The target is a bacterial MIP18 family-like domain-containing protein.

Target sequence (residues named without a prefix): MNTPKKKIQEIKNQLKQVLDPELKVNIVDLGLVYNIAYDLAQRKVHIQMTLTTIGCPLGPMIEKEVKEKLKDIEGIKEIEVELVWEPAWNQNMITEEGKQQLKFGW

Starting antibody Fv (heavy chain H:, light chain L:, each numbered sequentially): VH: EVQLVESGGGLVQPGGSLRLSCAASGFSDGNYGITWVRQAPGKGLEWIGYIRGRGGGIYYASWAKSRSTISRDTSKNTVYLQMGSLRAEDMAVYYCARSGGSGPLYLGAWGQGTTVTVSS VL: AIRMTQSPSSFSASTGDRVTITCQASESLLDFLSWYQQKPGKAPKLLIYYTDKLASGVPSRFSGSGSGTDFTLTISSLQPEDFATYYCAQLILGLQLHWVFGGGTKVEIK

Modelled complex:
Amino acid sequence: MNTPKKKIQEIKNQLKQVLDPELKVNIVDLGLVYNIAYDLAQRKVHIQMTLTTIGCPLGPMIEKEVKEKLKDIEGIKEIEVELVWEPAWNQNMITEEGKQQLKFGW
Amino acid sequence: EVQLVESGGGLVQPGGSLRLSCAASGFSDGNYGITWVRQAPGKGLEWIGYIRGRGGGIYYASWAKSRSTISRDTSKNTVYLQMGSLRAEDMAVYYCARSGGSGPLYLGAWGQGTTVTVSS
Amino acid sequence: AIRMTQSPSSFSASTGDRVTITCQASESLLDFLSWYQQKPGKAPKLLIYYTDKLASGVPSRFSGSGSGTDFTLTISSLQPEDFATYYCAQLILGLQLHWVFGGGTKVEIK
Repeated sequence: MNTPKKKIQEIKNQLKQVLDPELKVNIVDLGLVYNIAYDLAQRKVHIQMTLTTIGCPLGPMIEKEVKEKLKDIEGIKEIEVELVWEPAWNQNMITEEGKQQLKFGW
Repeated sequence: EVQLVESGGGLVQPGGSLRLSCAASGFSDGNYGITWVRQAPGKGLEWIGYIRGRGGGIYYASWAKSRSTISRDTSKNTVYLQMGSLRAEDMAVYYCARSGGSGPLYLGAWGQGTTVTVSS
Repeated sequence: AIRMTQSPSSFSASTGDRVTITCQASESLLDFLSWYQQKPGKAPKLLIYYTDKLASGVPSRFSGSGSGTDFTLTISSLQPEDFATYYCAQLILGLQLHWVFGGGTKVEIK
């Protein structure tokens, strides 16, 4: 079954392999991914995300790694990564798993 | 066991500068984060700045940034705090502290402190 | 910027009393808050890390709790050696990594 909801979960699981280079925790568990949209007809993914530091010079590197992790997912033809700054990220957006990674993996 | 020893305190004149050292012992690779904190007489703890371990960044309190520099000499296992344009409110005991465990989320080991006195 | 306010700023208590010290943040914090004890003329010493974990060698009469904006250090039965000033602190993640300390709470033994 190839529902948009199942595809979005698959994309989200792959994004968990992309680490924030400063905190060494994946971008999903840091709460950096604000939205994942998948257009089934166009096979297009749109990732809306932020960074922990505004103007971080590593933004292009993270964008490249996001695209690299998603490129081999079946049914994806085009990937757009949009960096946004609203709402401003804050530490309460970190998931419980992200908090565990910070306590023991950093 | 990690041990931290601050040095370089003493009497300085207003407008002068200080260079404090935080010497660390008990590790082999120099991969440790150091936080500088000060305490004026009768006052609370005030964060100055933080240097992460290998390859990491250096961060300063907003009040300290314009006149402070934190640096590391890995060959001596020593972190330095240099602060210029000293004033009476800079009179304090200066501490360095190391993060506990593998992360920087708490200050597990503290040095004994070094006292800076600013004369008028 | 995040601020932490400790209450009370000072107080007197008797040996055997249950003592509660609070730390209130201006914004919701993670469960990374730490507590430090400082005796006159000495460096601070870690008591509690990650909100409720006892540091090595700390007596079990000390405990930490809290979430969100409100955190508490409790001493279940105050001892004479617990005369000290207590500080809460947390490393704040975000735009720039920075430490925030509470203003301190001085505990005096009657």

All structures and binding effects here are inferred by computation, not observed.

## Step 1: L:Phe32

L:Phe32, in CDR-L1, rests against Lys99, Leu102 and Lys103 on a target helix. Is predicted binding diminished by editing L:Phe32 to Tyr?

Yes, it is diminished, and the starting design remains the reference. The variant cannot be placed reliably on the target. A patch of leucine and lysine stems may prefer a ring without a polar hydroxyl.

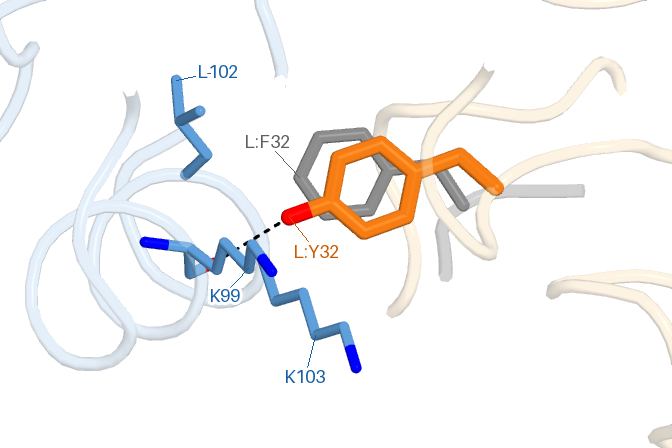
L:Phe32 to Tyr beside Lys99, Leu102 and Lys103, with the old side chain gray, the new one orange and target residues blue. These views use one predicted model apiece and draw its polar contacts as dashes; the text counts only contacts that most of the models share.

## Step 2: L:Leu30, L:Phe32 and L:Leu91

L:Leu30 lies against Gln91, L:Phe32 covers the Leu102 patch, and L:Leu91 in CDR-L3 grazes Gln91. In which direction do L:Leu30 to Phe, L:Phe32 to Asn and L:Leu91 to Thr push predicted binding?

Downward, with no dependable bound structure. Losing the ring at L:32 could matter, but the three edits cannot be separated.

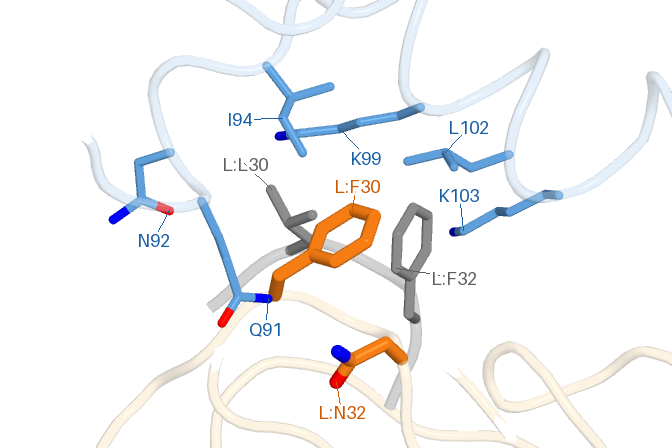
L:Leu30 to Phe and L:Phe32 to Asn near Gln91, Lys99, Leu102 and Lys103.

## Step 3: L:Gly94

L:Gly94, in CDR-L3, brushes Thr52, Thr53 and Trp89. Does L:Gly94 to Ser improve modelled binding?

No; it is about the same, and the reference stands. Serine still brushes Thr52 and Trp89, while H:Leu105 loses its packing with Trp106. A small side chain apparently fits but adds little.

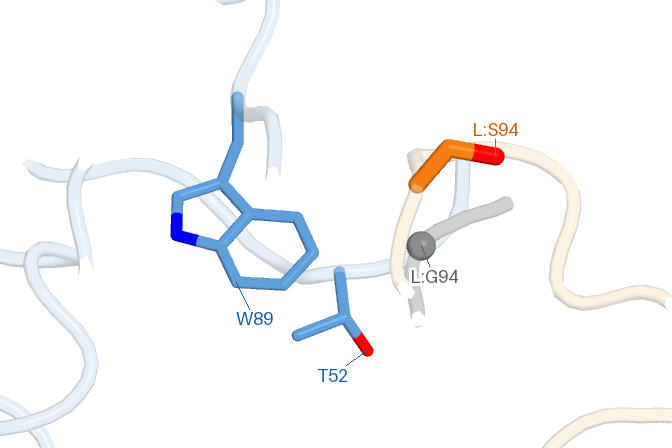
L:Gly94 to Ser beside Thr52 and Trp89.

## Step 4: H:Leu105, L:Leu29 and L:Leu95

H:Leu105, in CDR-H3, contacts Leu102 and Trp106, and L:Leu29 in CDR-L1 skims Gln91. L:Leu95, in CDR-L3, leans on Ile54 while its backbone hydrogen-bonds to Thr52 and Thr53. What is the expected effect of H:Leu105 to Ile, L:Leu29 to Asn and L:Leu95 to Ala?

Unfavourable: binding suffers, and the variant's placement is uncertain. Three nonpolar side chains change together, so none can be singled out.

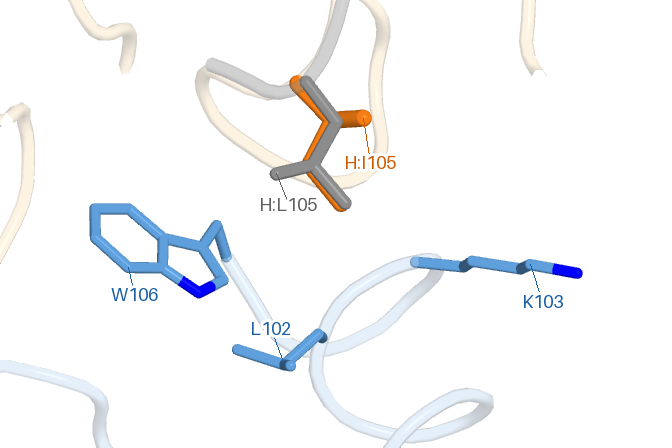
H:Leu105 to Ile near Leu102, Lys103 and Trp106.

## Step 5: L:Gln90

L:Gln90, at the base of CDR-L3, only just reaches Gln91. Does L:Gln90 to Ser diminish predicted binding?

No, it is essentially undiminished, though the reference is kept. Serine makes no lasting target contact, and H:Leu105 slips from Trp106. Neither loss seems to count for much.

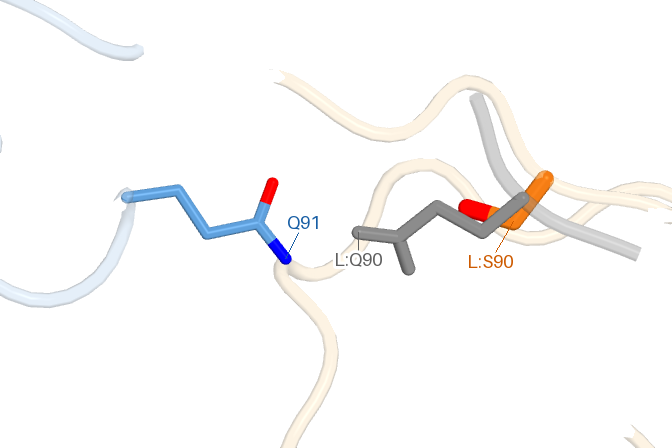
L:Gln90 to Ser near Gln91.

## Step 6: H:Pro104, H:Leu105 and L:Tyr50

H:Pro104 and H:Leu105 both meet Trp106, the leucine also Leu102. L:Tyr50, in CDR-L2, lies along Lys103 and hydrogen-bonds to its backbone. Which way do H:Pro104 to Gly, H:Leu105 to His and L:Tyr50 to Asp move computed binding?

Downward, and no trustworthy complex emerges. Aspartate could in principle pair with Lys103, but together the edits strip nonpolar surface and may loosen CDR-H3.

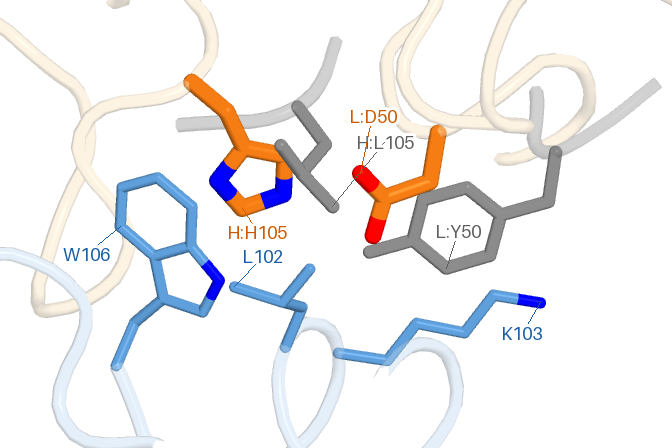
H:Leu105 to His and L:Tyr50 to Asp near Leu102, Lys103 and Trp106.

## Step 7: H:Pro104

The ring of H:Pro104 sits against Trp106, the target's last residue. Is H:Pro104 to Leu a predicted improvement?

No; binding is neither clearly better nor worse, so proline stays. The new leucine holds no steady contact, and H:Leu105 also lets go of Trp106, suggesting that this packing is dispensable.

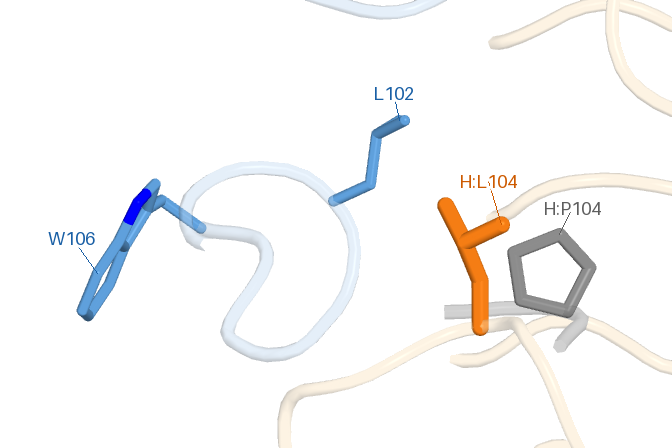
H:Pro104 to Leu near Leu102 and Trp106.

## Step 8: H:Gly103, H:Pro104 and L:Leu29

H:Gly103 grazes Trp106, H:Pro104 packs against it, and L:Leu29 skims Gln91. How do H:Gly103 to Gln, H:Pro104 to Val and L:Leu29 to Ser affect modelled binding?

Unfavourably, leaving no reliable arrangement to inspect. Since H:104 tolerates leucine, the other two edits are likelier culprits, though neither is isolated.

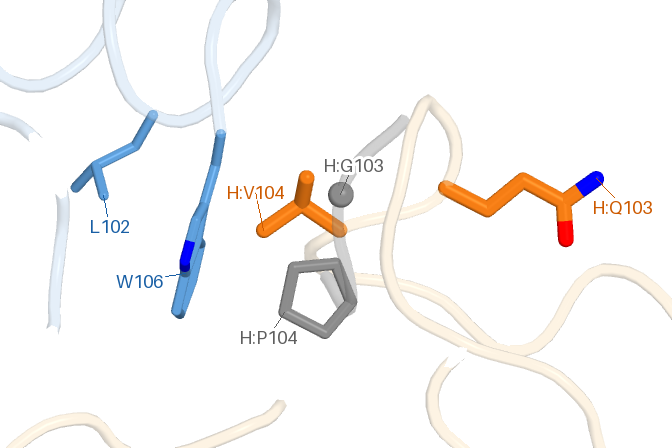
H:Pro104 to Val and H:Gly103 to Gln, laid onto the reference pose near Leu102 and Trp106.

## Step 9: L:Phe32, L:Gln90 and L:Leu91

L:Phe32 covers Lys99, Leu102 and Lys103, whereas L:Gln90 and L:Leu91 hardly reach Gln91. Is expected binding diminished by L:Phe32 to Gln, L:Gln90 to His and L:Leu91 to Tyr?

Yes, and the binding position becomes uncertain. A polar residue at L:32 again accompanies a decline, although two new rings could also crowd CDR-L3.

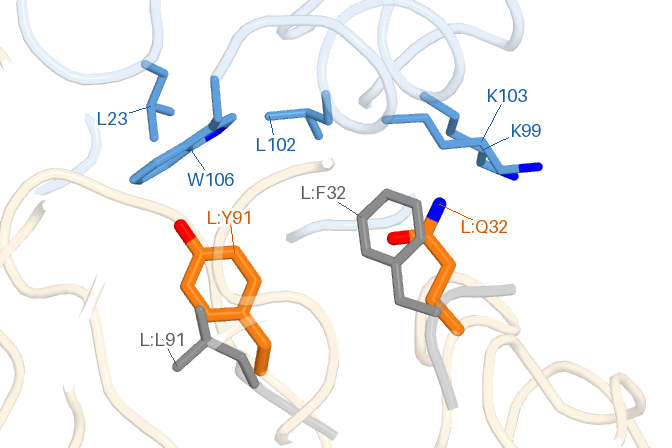
L:Phe32 to Gln and L:Leu91 to Tyr near Leu23, Lys99, Leu102, Lys103 and Trp106.

## Step 10: L:Leu29

L:Leu29 makes only glancing contact with Gln91. In which direction does L:Leu29 to Gln push predicted binding?

Downward, with no convincing complex. So faint a contact does not explain this. The leucine may support CDR-L1 from within, which would also fit the declines involving asparagine and serine here.

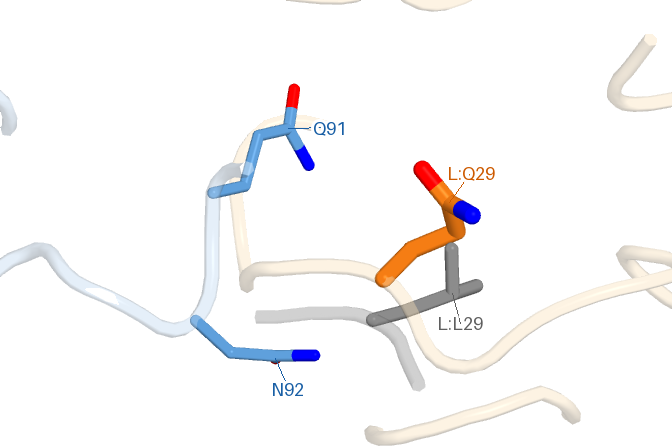
L:Leu29 to Gln near Gln91 and Asn92.

## Step 11: H:Gly103, L:Ser28 and L:Leu93

H:Gly103 brushes Trp106, and L:Ser28 in CDR-L1 brushes Gln91 and Asn92. L:Leu93, in CDR-L3, presses on Trp89 and hydrogen-bonds through its backbone to Gln91. Do H:Gly103 to Phe, L:Ser28 to Gly and L:Leu93 to Val improve computed binding?

No, they are a regression, without a credible bound structure. Valine may fall short of Trp89, or phenylalanine may crowd CDR-H3; the cause is unresolved.

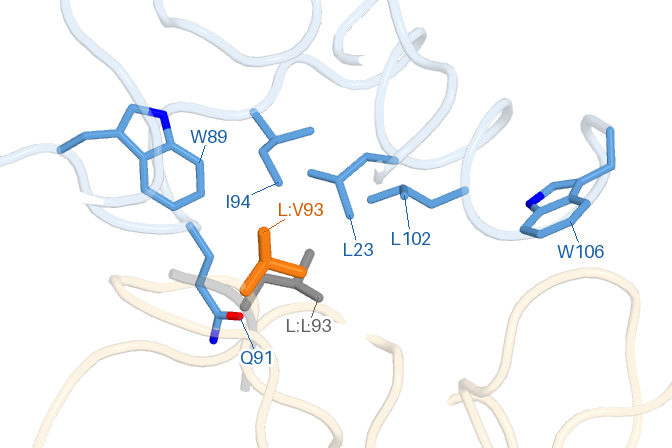
L:Leu93 to Val near Leu23, Trp89, Gln91 and Leu102.

## Step 12: L:Leu95

L:Leu95 leans on Ile54, with backbone hydrogen bonds to Thr52 and Thr53. What is the predicted effect of L:Leu95 to Gln?

Favourable: binding improves, and this variant becomes the reference. Both backbone bonds survive, while the Ile54 contact goes, as does that of H:Leu105 with Trp106. H:Arg52 gains a hydrogen bond to the Trp106 backbone, and H:Tyr59 and L:Leu97 now pack against Glu22. The benefit probably comes from the surrounding interface resettling.

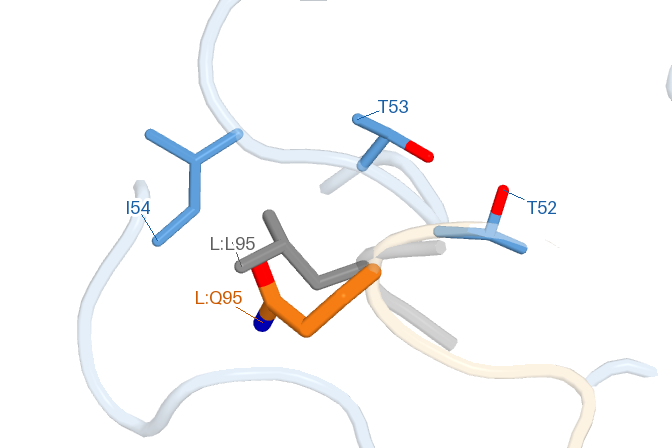
L:Leu95 to Gln beside Thr52, Thr53 and Ile54.

## Step 13: H:Tyr59, L:Leu93 and L:Leu97

H:Tyr59, in CDR-H2, packs against and hydrogen-bonds to Glu22. In CDR-L3, L:Leu93 now contacts Gln91 and Leu102, and L:Leu97 contacts Glu22 and Trp106. Do H:Tyr59 to His, L:Leu93 to Met and L:Leu97 to Trp diminish predicted binding?

No; it is greatly enhanced, and all three edits enter the reference. The binder shifts on the target. L:Trp97 nestles against Leu23, Thr52 and Trp89, hydrogen-bonding to the Thr52 backbone. L:Met93 lies on Trp89 and Gln91, with backbone bonds to the latter, while H:His59 merely grazes Thr53.

H:Arg52 gives up Trp106 and the Glu22 backbone for a salt bridge with Glu22 and a hydrogen bond to Thr52. H:Asn31 now bonds to the Glu22 backbone. Fuller nonpolar packing and charge pairing plausibly both help, but the credit belongs to the trio.

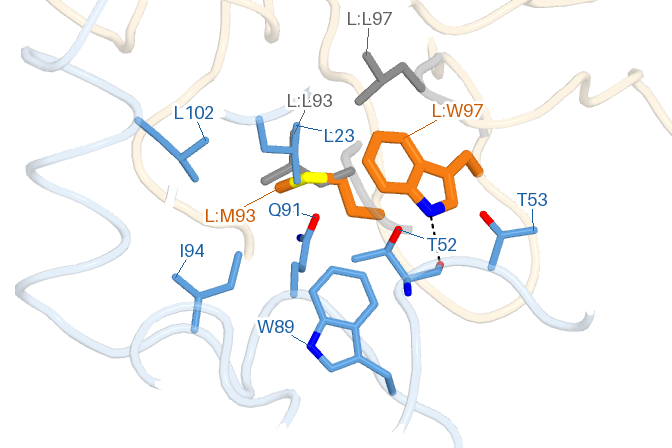
L:Leu93 to Met and L:Leu97 to Trp among Leu23, Thr52, Trp89 and Gln91.

## Step 14: H:Gly57

H:Gly57, in CDR-H2, has no persistent target contact. Which way does H:Gly57 to Thr push modelled binding?

Downward, so glycine stays. Threonine reaches Thr53, and L:Leu30 and L:Met93 gain packing. However, H:Asn31 loses Glu22, L:Trp97 loses Trp89, and the salt bridge from L:Asp31 to Lys103 breaks. The branched side chain may nudge the binder away from more valuable contacts.

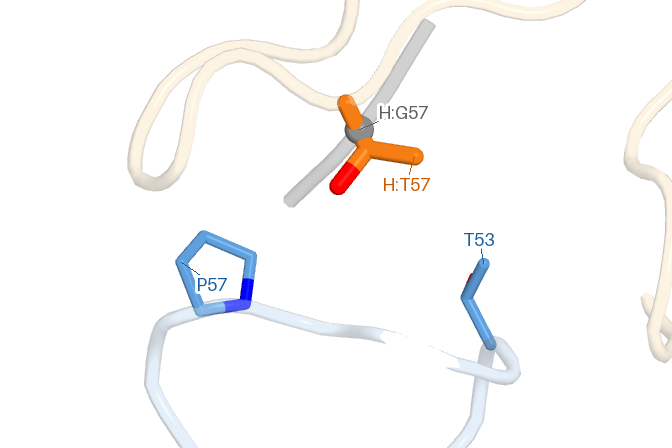
H:Gly57 to Thr near Thr53 and Pro57.

## Step 15: H:Asn31, H:Gly57 and L:Phe32

H:Asn31, in CDR-H1, bonds to the Glu22 backbone, H:Gly57 has no steady partner, and L:Phe32 covers its helical patch. Do H:Asn31 to Asp, H:Gly57 to Thr and L:Phe32 to Tyr improve expected binding?

No, they are a large regression. H:Asp31 pairs with Lys24, H:Thr57 meets Thr53 and Cys56, and L:Tyr32 bonds to the Lys99 backbone, but L:Trp97 leaves Trp89. The threonine and tyrosine edits each fared worse alone, so their costs may accumulate despite the new contacts.

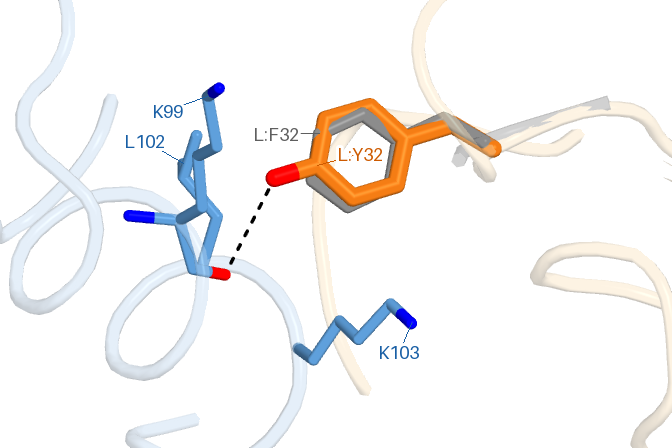
L:Phe32 to Tyr beside Lys99, Leu102 and Lys103.

## Step 16: H:Tyr50, H:Gly55 and H:Gly57

In CDR-H2, H:Tyr50 skims Glu22, H:Gly55 skims Pro57 and Leu58, and H:Gly57 holds no regular contact. What do H:Tyr50 to His, H:Gly55 to Leu and H:Gly57 to Thr do to predicted binding?

It suffers heavily. H:Leu55 packs against Leu58, H:Thr57 grazes Thr53 and Pro57, and H:His50 has no stable partner. New hydrogen bonds reach Thr53, but H:Asn31 loses Glu22, H:Arg54 loses Pro21 and L:Trp97 loses Trp89. Replacing two glycines may distort the loop.

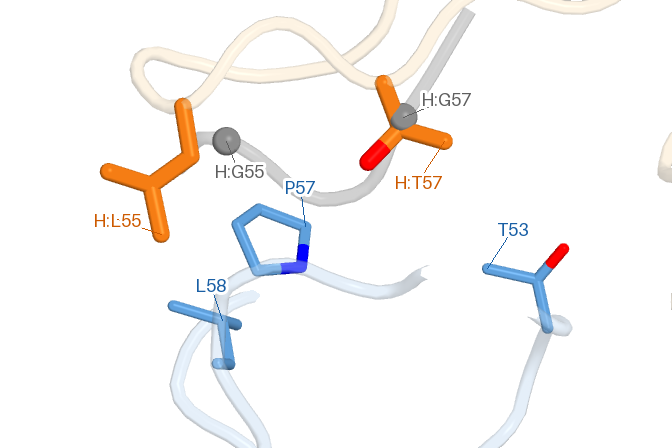
H:Gly55 to Leu and H:Gly57 to Thr near Thr53, Pro57 and Leu58.

## Step 17: H:Gly55

H:Gly55 lightly touches Pro57 and Leu58. Is computed binding diminished by H:Gly55 to Leu alone?

Yes, it is. Leucine finds a nonpolar partner in Leu58, yet H:Asn31 and H:Arg54 again release Glu22 and Pro21. Glycine probably permits the loop shape that keeps those contacts.

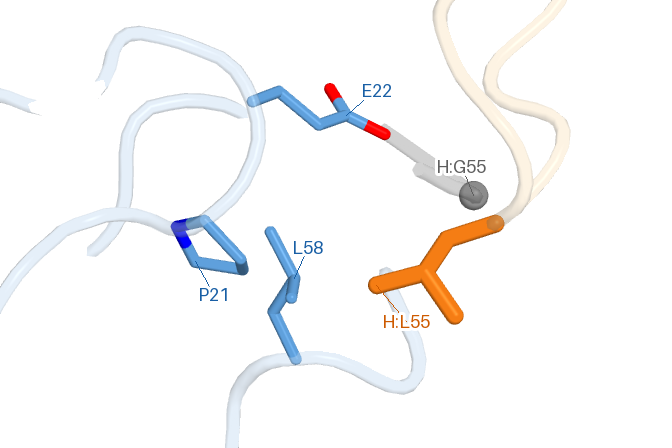
H:Gly55 to Leu near Pro21, Glu22 and Leu58.

## Step 18: H:Asn31

H:Asn31 hydrogen-bonds to the backbone of Glu22. In which direction does H:Asn31 to Asp alone push predicted binding?

Downward, and the reference is unchanged. Aspartate keeps no steady contact, H:Arg54 approaches the like-charged Lys24, and L:Phe32 loses Lys99, though H:His59 gains packing on Thr53. The likely reason is that asparagine can donate a hydrogen bond to a backbone carbonyl, whereas charged aspartate cannot.

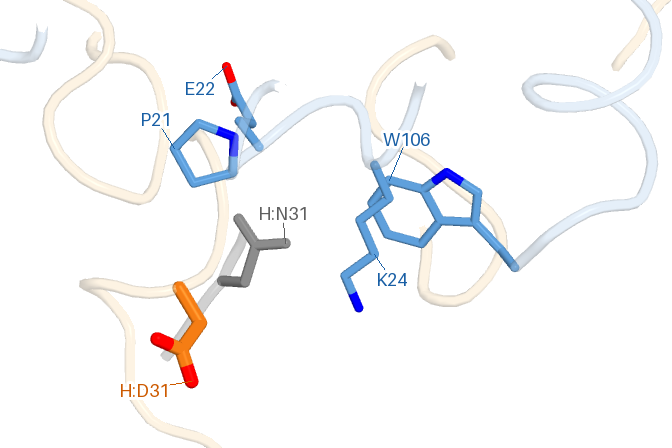
H:Asn31 to Asp near Pro21, Glu22 and Lys24.

## Which design comes out best?

The step 13 design does, carrying L:Leu95 to Gln, H:Tyr59 to His, L:Leu93 to Met and L:Leu97 to Trp. It is predicted to bind far better than the start, with moderate confidence in its modelled interface.

Final sequence: VH: EVQLVESGGGLVQPGGSLRLSCAASGFSDGNYGITWVRQAPGKGLEWIGYIRGRGGGIHYASWAKSRSTISRDTSKNTVYLQMGSLRAEDMAVYYCARSGGSGPLYLGAWGQGTTVTVSS VL: AIRMTQSPSSFSASTGDRVTITCQASESLLDFLSWYQQKPGKAPKLLIYYTDKLASGVPSRFSGSGSGTDFTLTISSLQPEDFATYYCAQLIMGQQWHWVFGGGTKVEIK

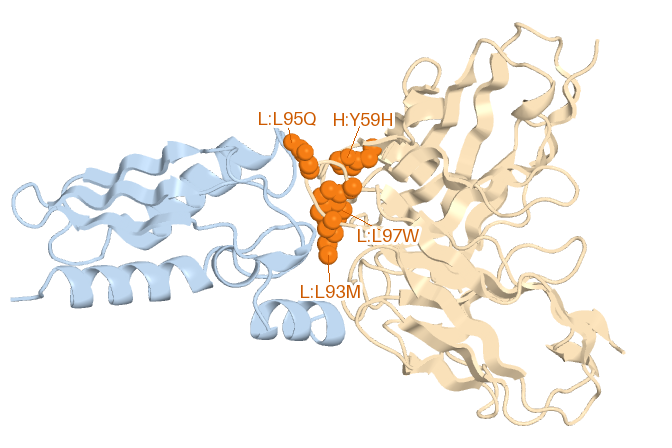
The final complex, with the target pale blue, the binder pale orange and side chains that differ from the start as orange spheres.

## What does this target want from a binder?

The predictions favour large, mostly nonpolar side chains around Leu23 and Trp89, supplied by L:Trp97 and L:Met93, whose individual contributions remain unseparated. Beside them, L:95 does better with glutamine than leucine. Around Glu22, they favour the positive charge of H:Arg52, a neutral hydrogen-bond donor at H:Asn31, and H:Arg54 lying against Pro21. The helix bearing Leu102 and Lys103 suits nonpolar cover from L:Phe32 and H:Leu105, with L:Tyr50 along the lysine and L:Asp31 pairing with its charge.

They disfavour polar replacements at L:Leu29 and L:Phe32, aspartate at H:31, and added bulk at H:Gly55 and H:Gly57. A new contact is no help if it dislodges those already holding Glu22 or Trp89.